The binder covers a surface of an alphaproteobacterial ester cyclase where a sheet of mostly nonpolar side chains, interspersed with charged ones, adjoins a short leucine-bearing helix. All structures and binding outcomes described here come from computation, and none has been measured.

Target sequence: MQSTNEERNQTTIRRLIEEVINQGRLDLCDQYLAADRIDHETYGLPEGMSNGHDGFKRVLGVFIEAFPDLHLSIKFMISDGERLAVYLKTSGTHLGPFMGAPATGKRFEASGVDIFAFNAEGLVSQHWGAFDTLGVMLQLGLFPGPTAVAA

Starting minibinder, 94 residues: SKYLEKIYFSALKQLEKEDDDENVKNIKEILKKLKKFEEVKKNKKLKELHDKAVKLINEEFEKSKGDKFQKVIVKVEIHNAIKEIVKILIIINK

Modelled complex:
Amino acid sequence: MQSTNEERNQTTIRRLIEEVINQGRLDLCDQYLAADRIDHETYGLPEGMSNGHDGFKRVLGVFIEAFPDLHLSIKFMISDGERLAVYLKTSGTHLGPFMGAPATGKRFEASGVDIFAFNAEGLVSQHWGAFDTLGVMLQLGLFPGPTAVAA
Amino acid sequence: SKYLEKIYFSALKQLEKEDDDENVKNIKEILKKLKKFEEVKKNKKLKELHDKAVKLINEEFEKSKGDKFQKVIVKVEIHNAIKEIVKILIIINK
Repeated sequence: MQSTNEERNQTTIRRLIEEVINQGRLDLCDQYLAADRIDHETYGLPEGMSNGHDGFKRVLGVFIEAFPDLHLSIKFMISDGERLAVYLKTSGTHLGPFMGAPATGKRFEASGVDIFAFNAEGLVSQHWGAFDTLGVMLQLGLFPGPTAVAA
Repeated sequence: SKYLEKIYFSALKQLEKEDDDENVKNIKEILKKLKKFEEVKKNKKLKELHDKAVKLINEEFEKSKGDKFQKVIVKVEIHNAIKEIVKILIIINK
């Protein structure tokens, strides 16, 4: 029974990533995310603005605008009952505005860890993240580095 | 900020490392380097983030030995604290 729930939760995350994020099927969000989902990663938004279905779509929209070819792939998962840790690779090309900066045309490739909790209905109810936003900015040249000082 | 960038990438590597002894050694070294900044000693938010990361590596990570999922949770929390410290220090020192 616990093994069955862990398998369901992993399947939910695989579908969320592939269908909603990678394929842009935002109409499927309510099949995977609880309406009262709490996102503990705020992305610099005001408190509560990343929560729920609307918050998820809001955050994803920001990233897709900046990186239209955004792609997430799963490295591996670690399950613990109603919780799931997912090691991810994320990639994209900087083709739109991001963090107030115009497109650079540069690609990035980042690793990260997302942690999910699920409710009794098997929907994502909470999210914590450790996405490499600083590493992405450095790869895109948006952050002053040693080479900028040398000029 | 080259120094701060180096600190950040060292912290990022710890998320995927499976050697607990190296994780503890490297994270403690990172936190020691960050503590040398006066802003970390004096700024309330930076001090709180640093104290949290120190507690996590000294207490919670040690308690999580043998629990692969709990180790991931603790490392994610430490990394997020270090990331926030580095971000703020870079902004202050630019």

Binder helix 1 lies against the target from Asp132 to Leu138, while binder helix 5 crosses the sheet from target Ile78 to Ala130 and continues toward Phe143. Each trial mutates the parent, meaning the best design so far, and is compared with it.

## Trial 1: Glu5 and Asn80

The variant p.Glu5Arg + p.Asn80Asp underperforms the parent in silico and is dropped. Binder Arg5 rests on target Leu138, as the glutamate does, and adds a hydrogen bond to its backbone. Binder Asp80, however, loses the asparagine's hydrogen bond to the backbone of target Gly129. Aspartate lacks the amide donor, which may explain the result, though the two mutations are not separated.

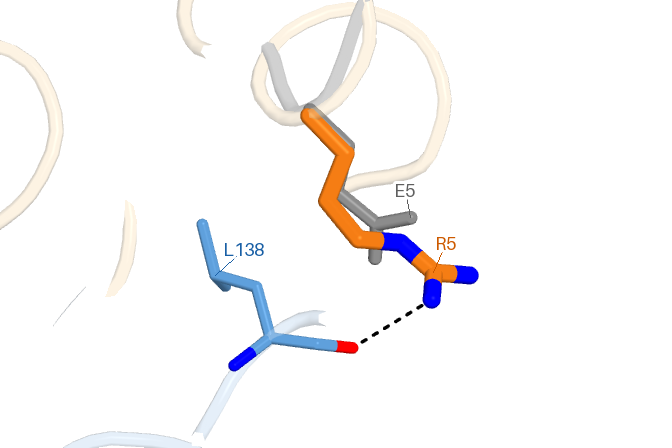
Binder p.Glu5Arg beside target Leu138, with the old binder laid onto the new pose; the old side chain is gray, the new one orange and target residues blue. Each close-up shows one of several predicted models, with close polar atoms joined by dashes; the discussion ignores those that don't recur across predictions.

## Trial 2: Tyr8 and Phe9

With p.Tyr8Glu + p.Phe9Gln, the modelled interaction gets weaker, so the parent stays. In the parent, binder Tyr8 hydrogen-bonds to target Asp132 and lies against Leu134, while binder Phe9 covers target Gly135 and Leu138. The variant cannot be placed reliably. Two flexible polar side chains are probably poor substitutes for rings on this leucine patch.

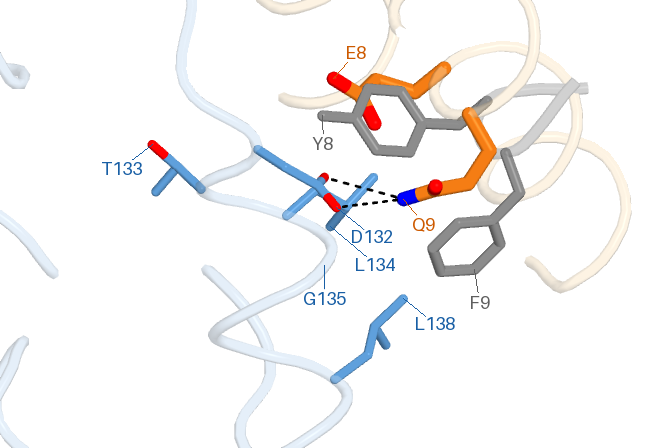
Binder p.Tyr8Glu + p.Phe9Gln with target Asp132, Leu134, Gly135 and Leu138.

## Trial 3: Lys87 and Lys94

The pair p.Lys87Ile + p.Lys94Ser outperforms the parent in silico, and both mutations are carried forward. Neither lysine holds a steady contact, and neither does the new serine, but binder Ile87 meets target Leu134. Elsewhere, binder Phe69 trades target Ile78 for Ile115. Setting a branched hydrocarbon against a leucine is a plausible source of the gain, although neither mutation is tested alone.

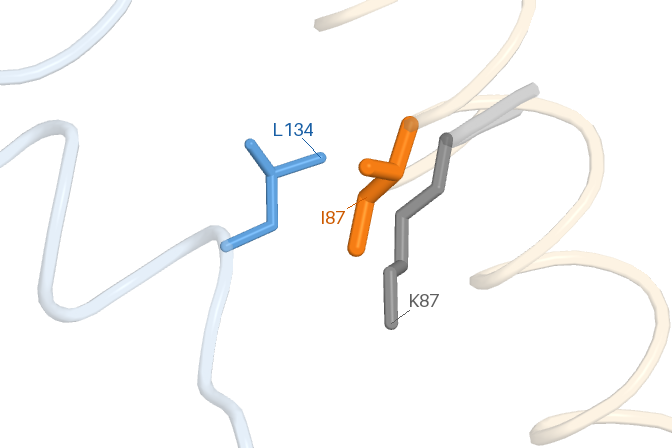
Binder p.Lys87Ile beside target Leu134.

## Trial 4: Asn80

After p.Asn80Val, the modelled interaction gets much weaker, and the mutation is discarded. Valine's side chain cannot reproduce the hydrogen bond from binder Asn80 to the backbone of target Gly129, and no dependable pose emerges. Together with the aspartate in trial 1, this suggests that the position needs a hydrogen-bond donor.

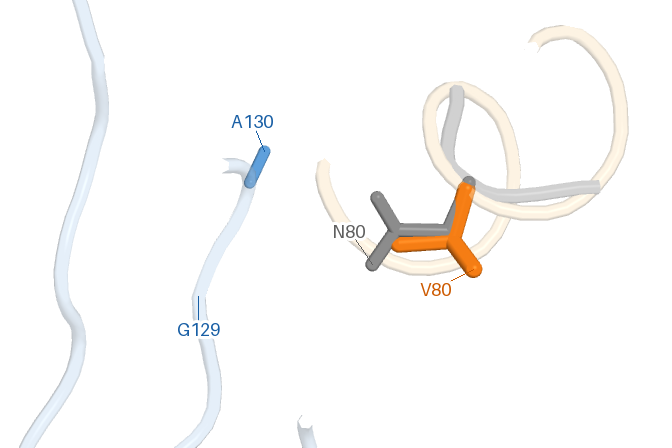
Binder p.Asn80Val near target Gly129 and Ala130, with the variant laid onto the parent's pose.

## Trial 5: Leu12

The mutation p.Leu12Lys leaves the modelled interaction about the same and is not kept. Lysine preserves the leucine's contact with target Asp132 and adds hydrogen bonds to the side chain and backbone of target Ser111. Binder Phe69 gains target Ile78 and Ser79, while binder Val76 loses target Val113. The new bonds may only repay the cost of drawing a charged group out of water.

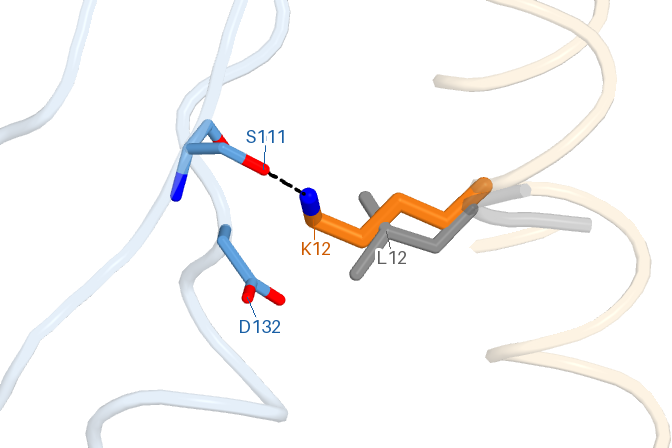
Binder p.Leu12Lys with target Ser111 and Asp132.

## Trial 6: Tyr8

In silico, p.Tyr8Ile underperforms, and the parent keeps its tyrosine. Isoleucine still reaches target Leu134 but gives up both the hydrogen bond and the packing with target Asp132. Binder Val76 and Ile87 also lose target Ile115 and Leu134, respectively, although binder His79 gains target Ala130. Nonpolar bulk seems to do only part of the tyrosine's job.

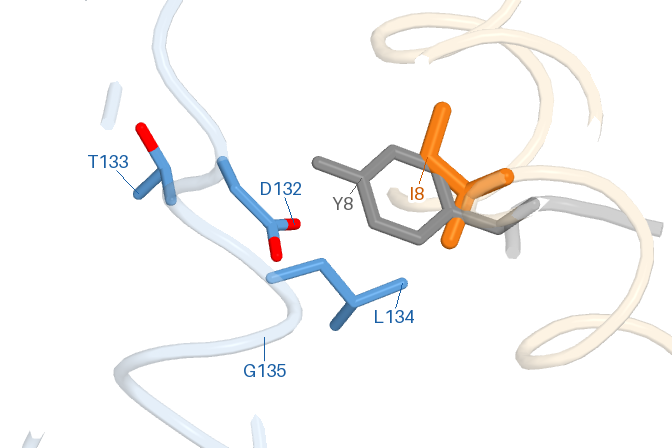
Binder p.Tyr8Ile with the target stretch from Asp132 to Gly135.

## Trial 7: Leu15

The p.Leu15Gly variant underperforms by a wide margin in silico and is set aside. In the parent, the backbone of binder Leu15 hydrogen-bonds to target Tyr87; the variant's placement is too uncertain to read. Glycine retains those backbone atoms, so this bond does not readily explain the loss. Its flexibility and missing side chain may instead destabilize binder helix 1.

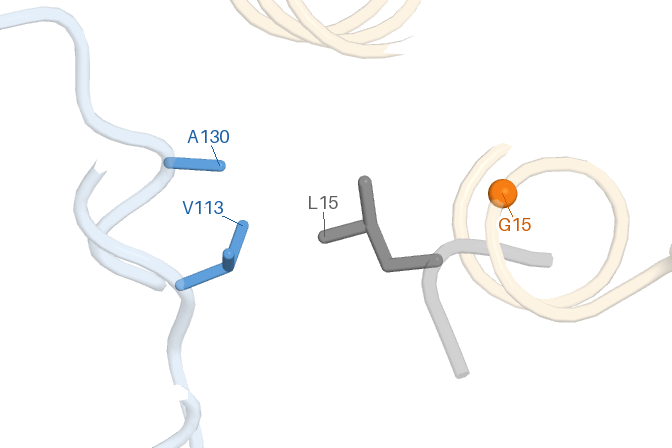
Binder p.Leu15Gly with target Val113 and Ala130.

## Trial 8: Glu5 and Tyr8

Combining p.Glu5Leu + p.Tyr8Phe makes the modelled interaction far weaker, and neither is retained. Binder position 5 leaves target Leu138 and only grazes Pro144 and Gly145. Binder Phe8 stays on target Leu134 but loses Asp132, having no hydroxyl to bond with it. New contacts from binder His79 to target Ala130 and binder Lys83 to target Thr133 do not compensate. The hydroxyl probably matters, but its share of the loss is unresolved.

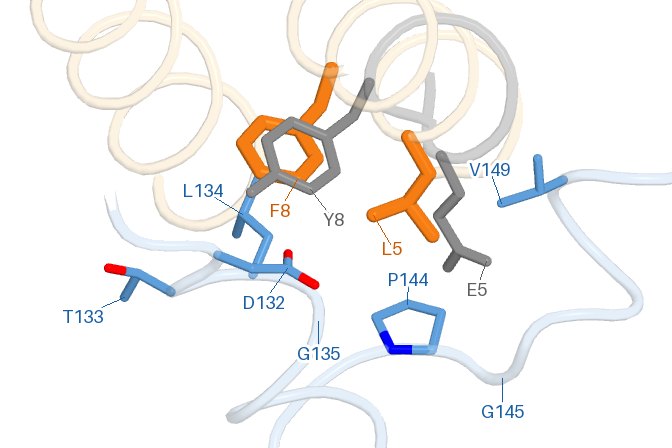
Binder p.Glu5Leu + p.Tyr8Phe with target Asp132, Leu134, Pro144 and Gly145.

## Trial 9: Tyr8

The modelled interaction gets weaker with p.Tyr8Asp, leaving the parent in place. Where tyrosine engages target Asp132 and Leu134, the short aspartate finds no lasting partner, perhaps because target Asp132 repels it. The binder shifts, and its Glu5, Leu12 and Ile87 lose target Leu138, Asp132 and Leu134, respectively. Binder Phe9 and Phe69 pick up contacts without making up the difference.

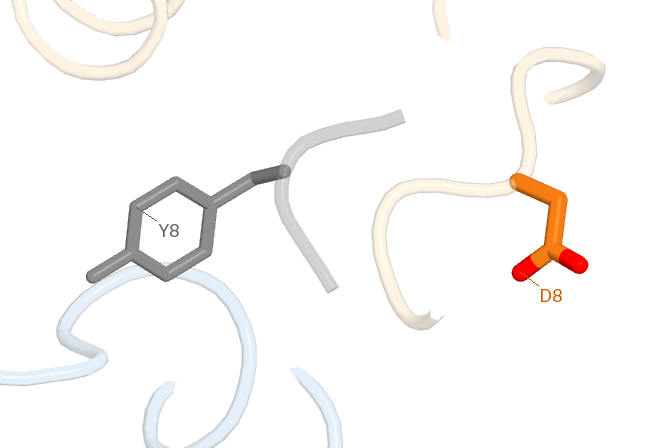
Binder p.Tyr8Asp, with the old binder laid onto the new pose and no target residue close enough to draw.

## Trial 10: His79

The p.His79Phe variant outperforms by a wide margin in silico and becomes the parent. Histidine only brushes target Ala130, whereas phenylalanine sits against it. The small alanine plausibly leaves room for a larger, nonpolar ring to bury itself against the sheet. Binder Tyr8 also gains hydrogen bonds to the backbone of target Thr133 and Leu134. Binder Glu16 exchanges its salt bridge to target Lys75 and its contact with Tyr87 for a hydrogen bond to target Ser111, and binder Val76 loses target Gly129.

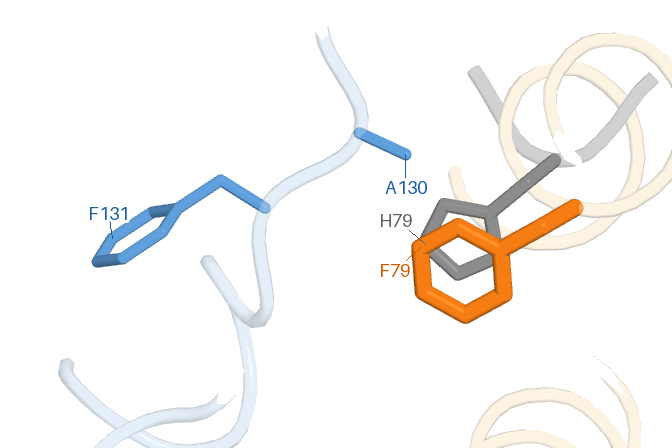
Binder p.His79Phe beside target Ala130 and Phe131.

## Trial 11: Tyr8 and Leu12

With p.Tyr8Glu + p.Leu12Ile, the modelled interaction gets much weaker, and the pair is dropped. Binder Ile12 touches target Asp132 as the leucine does. Binder Glu8 still meets target Leu134, but it forfeits the tyrosine's hydrogen bonds and brings a negative charge close to target Asp132. Binder Phe9 also comes off target Gly135 and Leu138. Repulsion and lost bonds are likely causes, though the isoleucine may contribute.

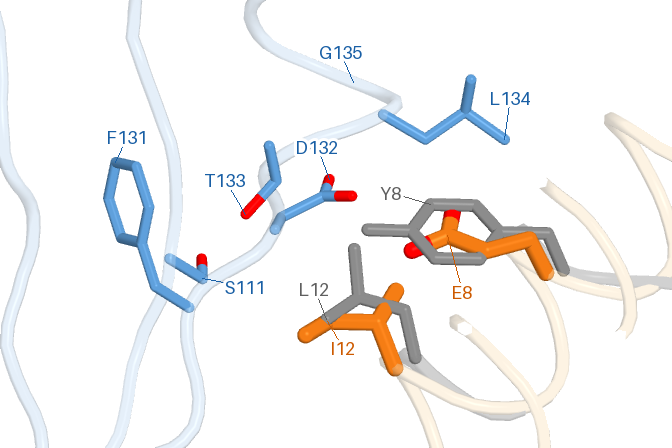
Binder p.Tyr8Glu + p.Leu12Ile with target Ser111 and Phe131 through Gly135.

## Trial 12: Phe69

The modelled interaction gets stronger with p.Phe69Ile, which joins the parent. Isoleucine keeps the ring's contacts with target Ile78, Asp80, Arg83 and Leu84 while releasing Ala85 and Ile115. Along the same helix, binder Gln70 gains a hydrogen bond to target Arg83, binder Ile73 reaches target Trp128, and binder Val76 regains target Gly129. The smaller side chain may let helix 5 settle more evenly onto the sheet.

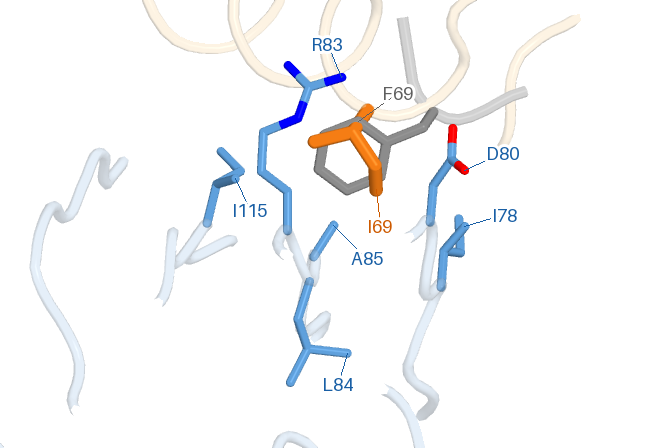
Binder p.Phe69Ile among target Ile78, Asp80, Arg83, Leu84, Ala85 and Ile115.

## Trial 13: Tyr8 and Val72

The combination p.Tyr8Asp + p.Val72Leu underperforms in silico and goes no further. Binder Leu72 extends the valine's contact with target Ile115 to Tyr87 and Val113. Binder Asp8 retains target Leu134 but replaces the tyrosine's hydrogen bonds with a like charge near target Asp132. Since aspartate alone underperforms in trial 9, it probably costs here too; the leucine's own effect remains unknown.

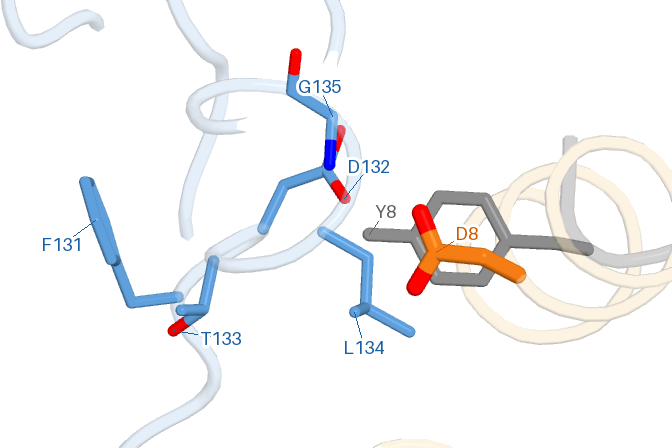
Binder p.Tyr8Asp with the target stretch from Phe131 to Gly135.

## Trial 14: Glu5

In silico, p.Glu5Tyr roughly matches the parent, which stays unchanged. The ring keeps the glutamate's contact with target Leu138 and adds Leu134. Meanwhile, binder Glu16 moves from target Ser111 to Lys75 and Tyr87, and binder Asn80 loses its packing against target Ala130. Covering more of the leucine patch from this position seems to bring no net benefit.

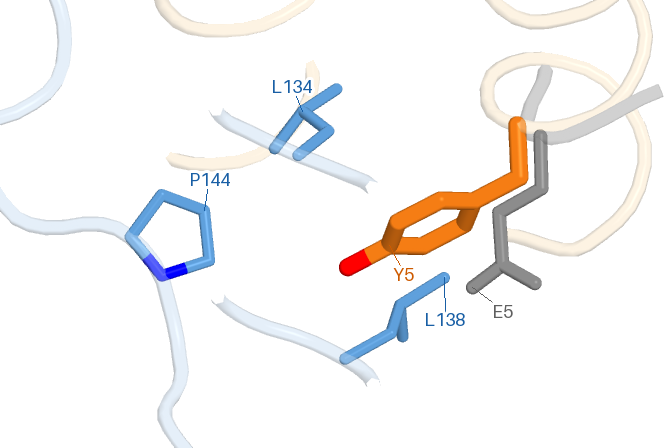
Binder p.Glu5Tyr with target Leu134, Leu138 and Pro144.

## Trial 15: Phe9

After p.Phe9Thr, the modelled interaction is essentially unchanged, and the parent keeps phenylalanine. Threonine loses the ring's contacts with target Gly135 and Leu138. The backbone of binder Leu15 gains a hydrogen bond to target Tyr87, and binder Glu16 and Asn80 rearrange as in trial 14. The ring at position 9 appears dispensable in this parent, despite touching the target.

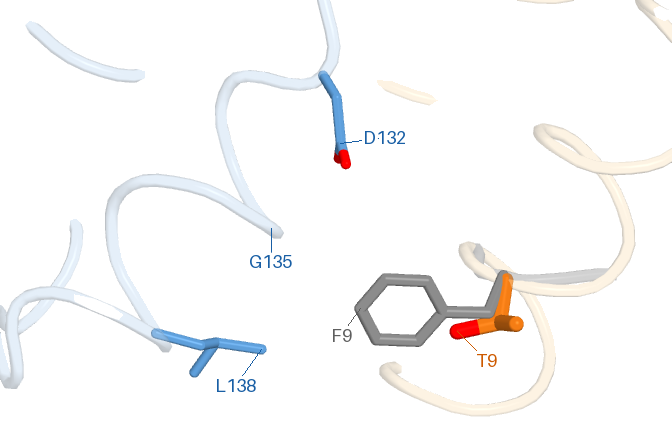
Binder p.Phe9Thr with target Asp132, Gly135 and Leu138.

## Trial 16: Gln70

The p.Gln70Tyr variant performs on a par with the parent in silico and is not adopted. Glutamine hydrogen-bonds to target Arg83, which tyrosine merely skims. Binder Val72 gains target Ala85, and binder Glu16 again switches partners. The bond to the arginine may be worth little, as is common where water competes for polar groups.

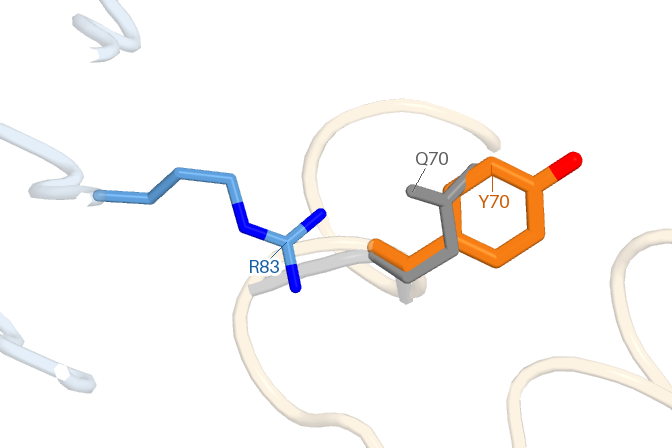
Binder p.Gln70Tyr beside target Arg83.

## Trial 17: Asp67 and Val76

With p.Asp67Arg + p.Val76Leu, the modelled interaction holds about level, so the parent stands. Binder Asp67 forms a salt bridge with target Arg83 but also sits near the like charge of target Asp80; arginine removes both the attraction and the repulsion. Binder Leu76 keeps target Ile115 and Gly129, trading Val113 and Ala130 for Trp128. Each exchange may be neutral, or the two mutations may offset one another.

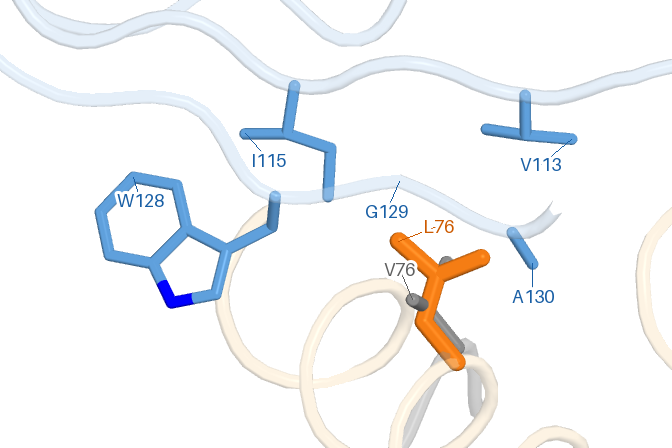
Binder p.Val76Leu among target Val113, Ile115, Trp128, Gly129 and Ala130.

## The resulting design and the target's preferences

The best design overall comes from trial 12 and carries p.Phe69Ile + p.His79Phe + p.Lys87Ile + p.Lys94Ser. It far outperforms the start in silico, and its interface is predicted with confidence.

Final sequence: SKYLEKIYFSALKQLEKEDDDENVKNIKEILKKLKKFEEVKKNKKLKELHDKAVKLINEEFEKSKGDKIQKVIVKVEIFNAIKEIVIILIIINS

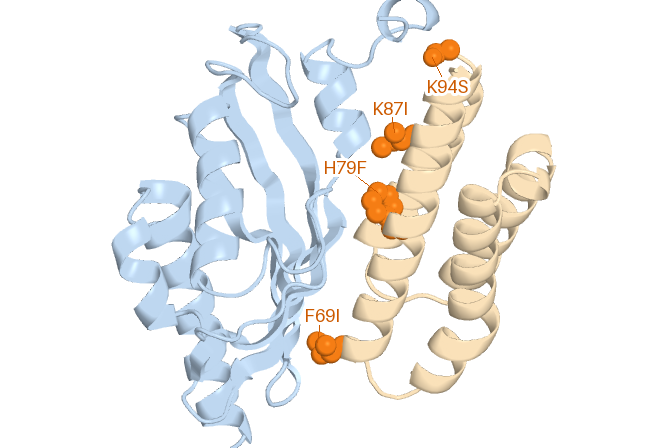
The whole final complex, with the target pale blue, the binder pale orange and the side chains that differ from the start as orange spheres.

The predictions favor a binder that combines nonpolar packing on the sheet with well-placed hydrogen bonds. At binder position 8 they favor tyrosine, whose ring meets target Leu134 and whose hydroxyl can bond to Asp132 and the neighboring backbone. At binder position 80 they favor asparagine, facing the backbone of target Gly129. Nonpolar size needs to suit the site: phenylalanine is preferred at binder position 79 over target Ala130, but the smaller isoleucine at binder position 69 near target Ile78 and Leu84. Binder Leu15 is worth retaining, as is Ile87 beside the target helix, though the evidence for Ile87 is shared with Ser94.

Binder positions 5, 9, 12 and 70 each tolerate the substitution tried alone there, and extra contacts do not necessarily strengthen the modelled interaction. The predictions argue against an acidic side chain at binder position 8, losing the hydrogen-bond donor at position 8 or 80, and glycine at position 15.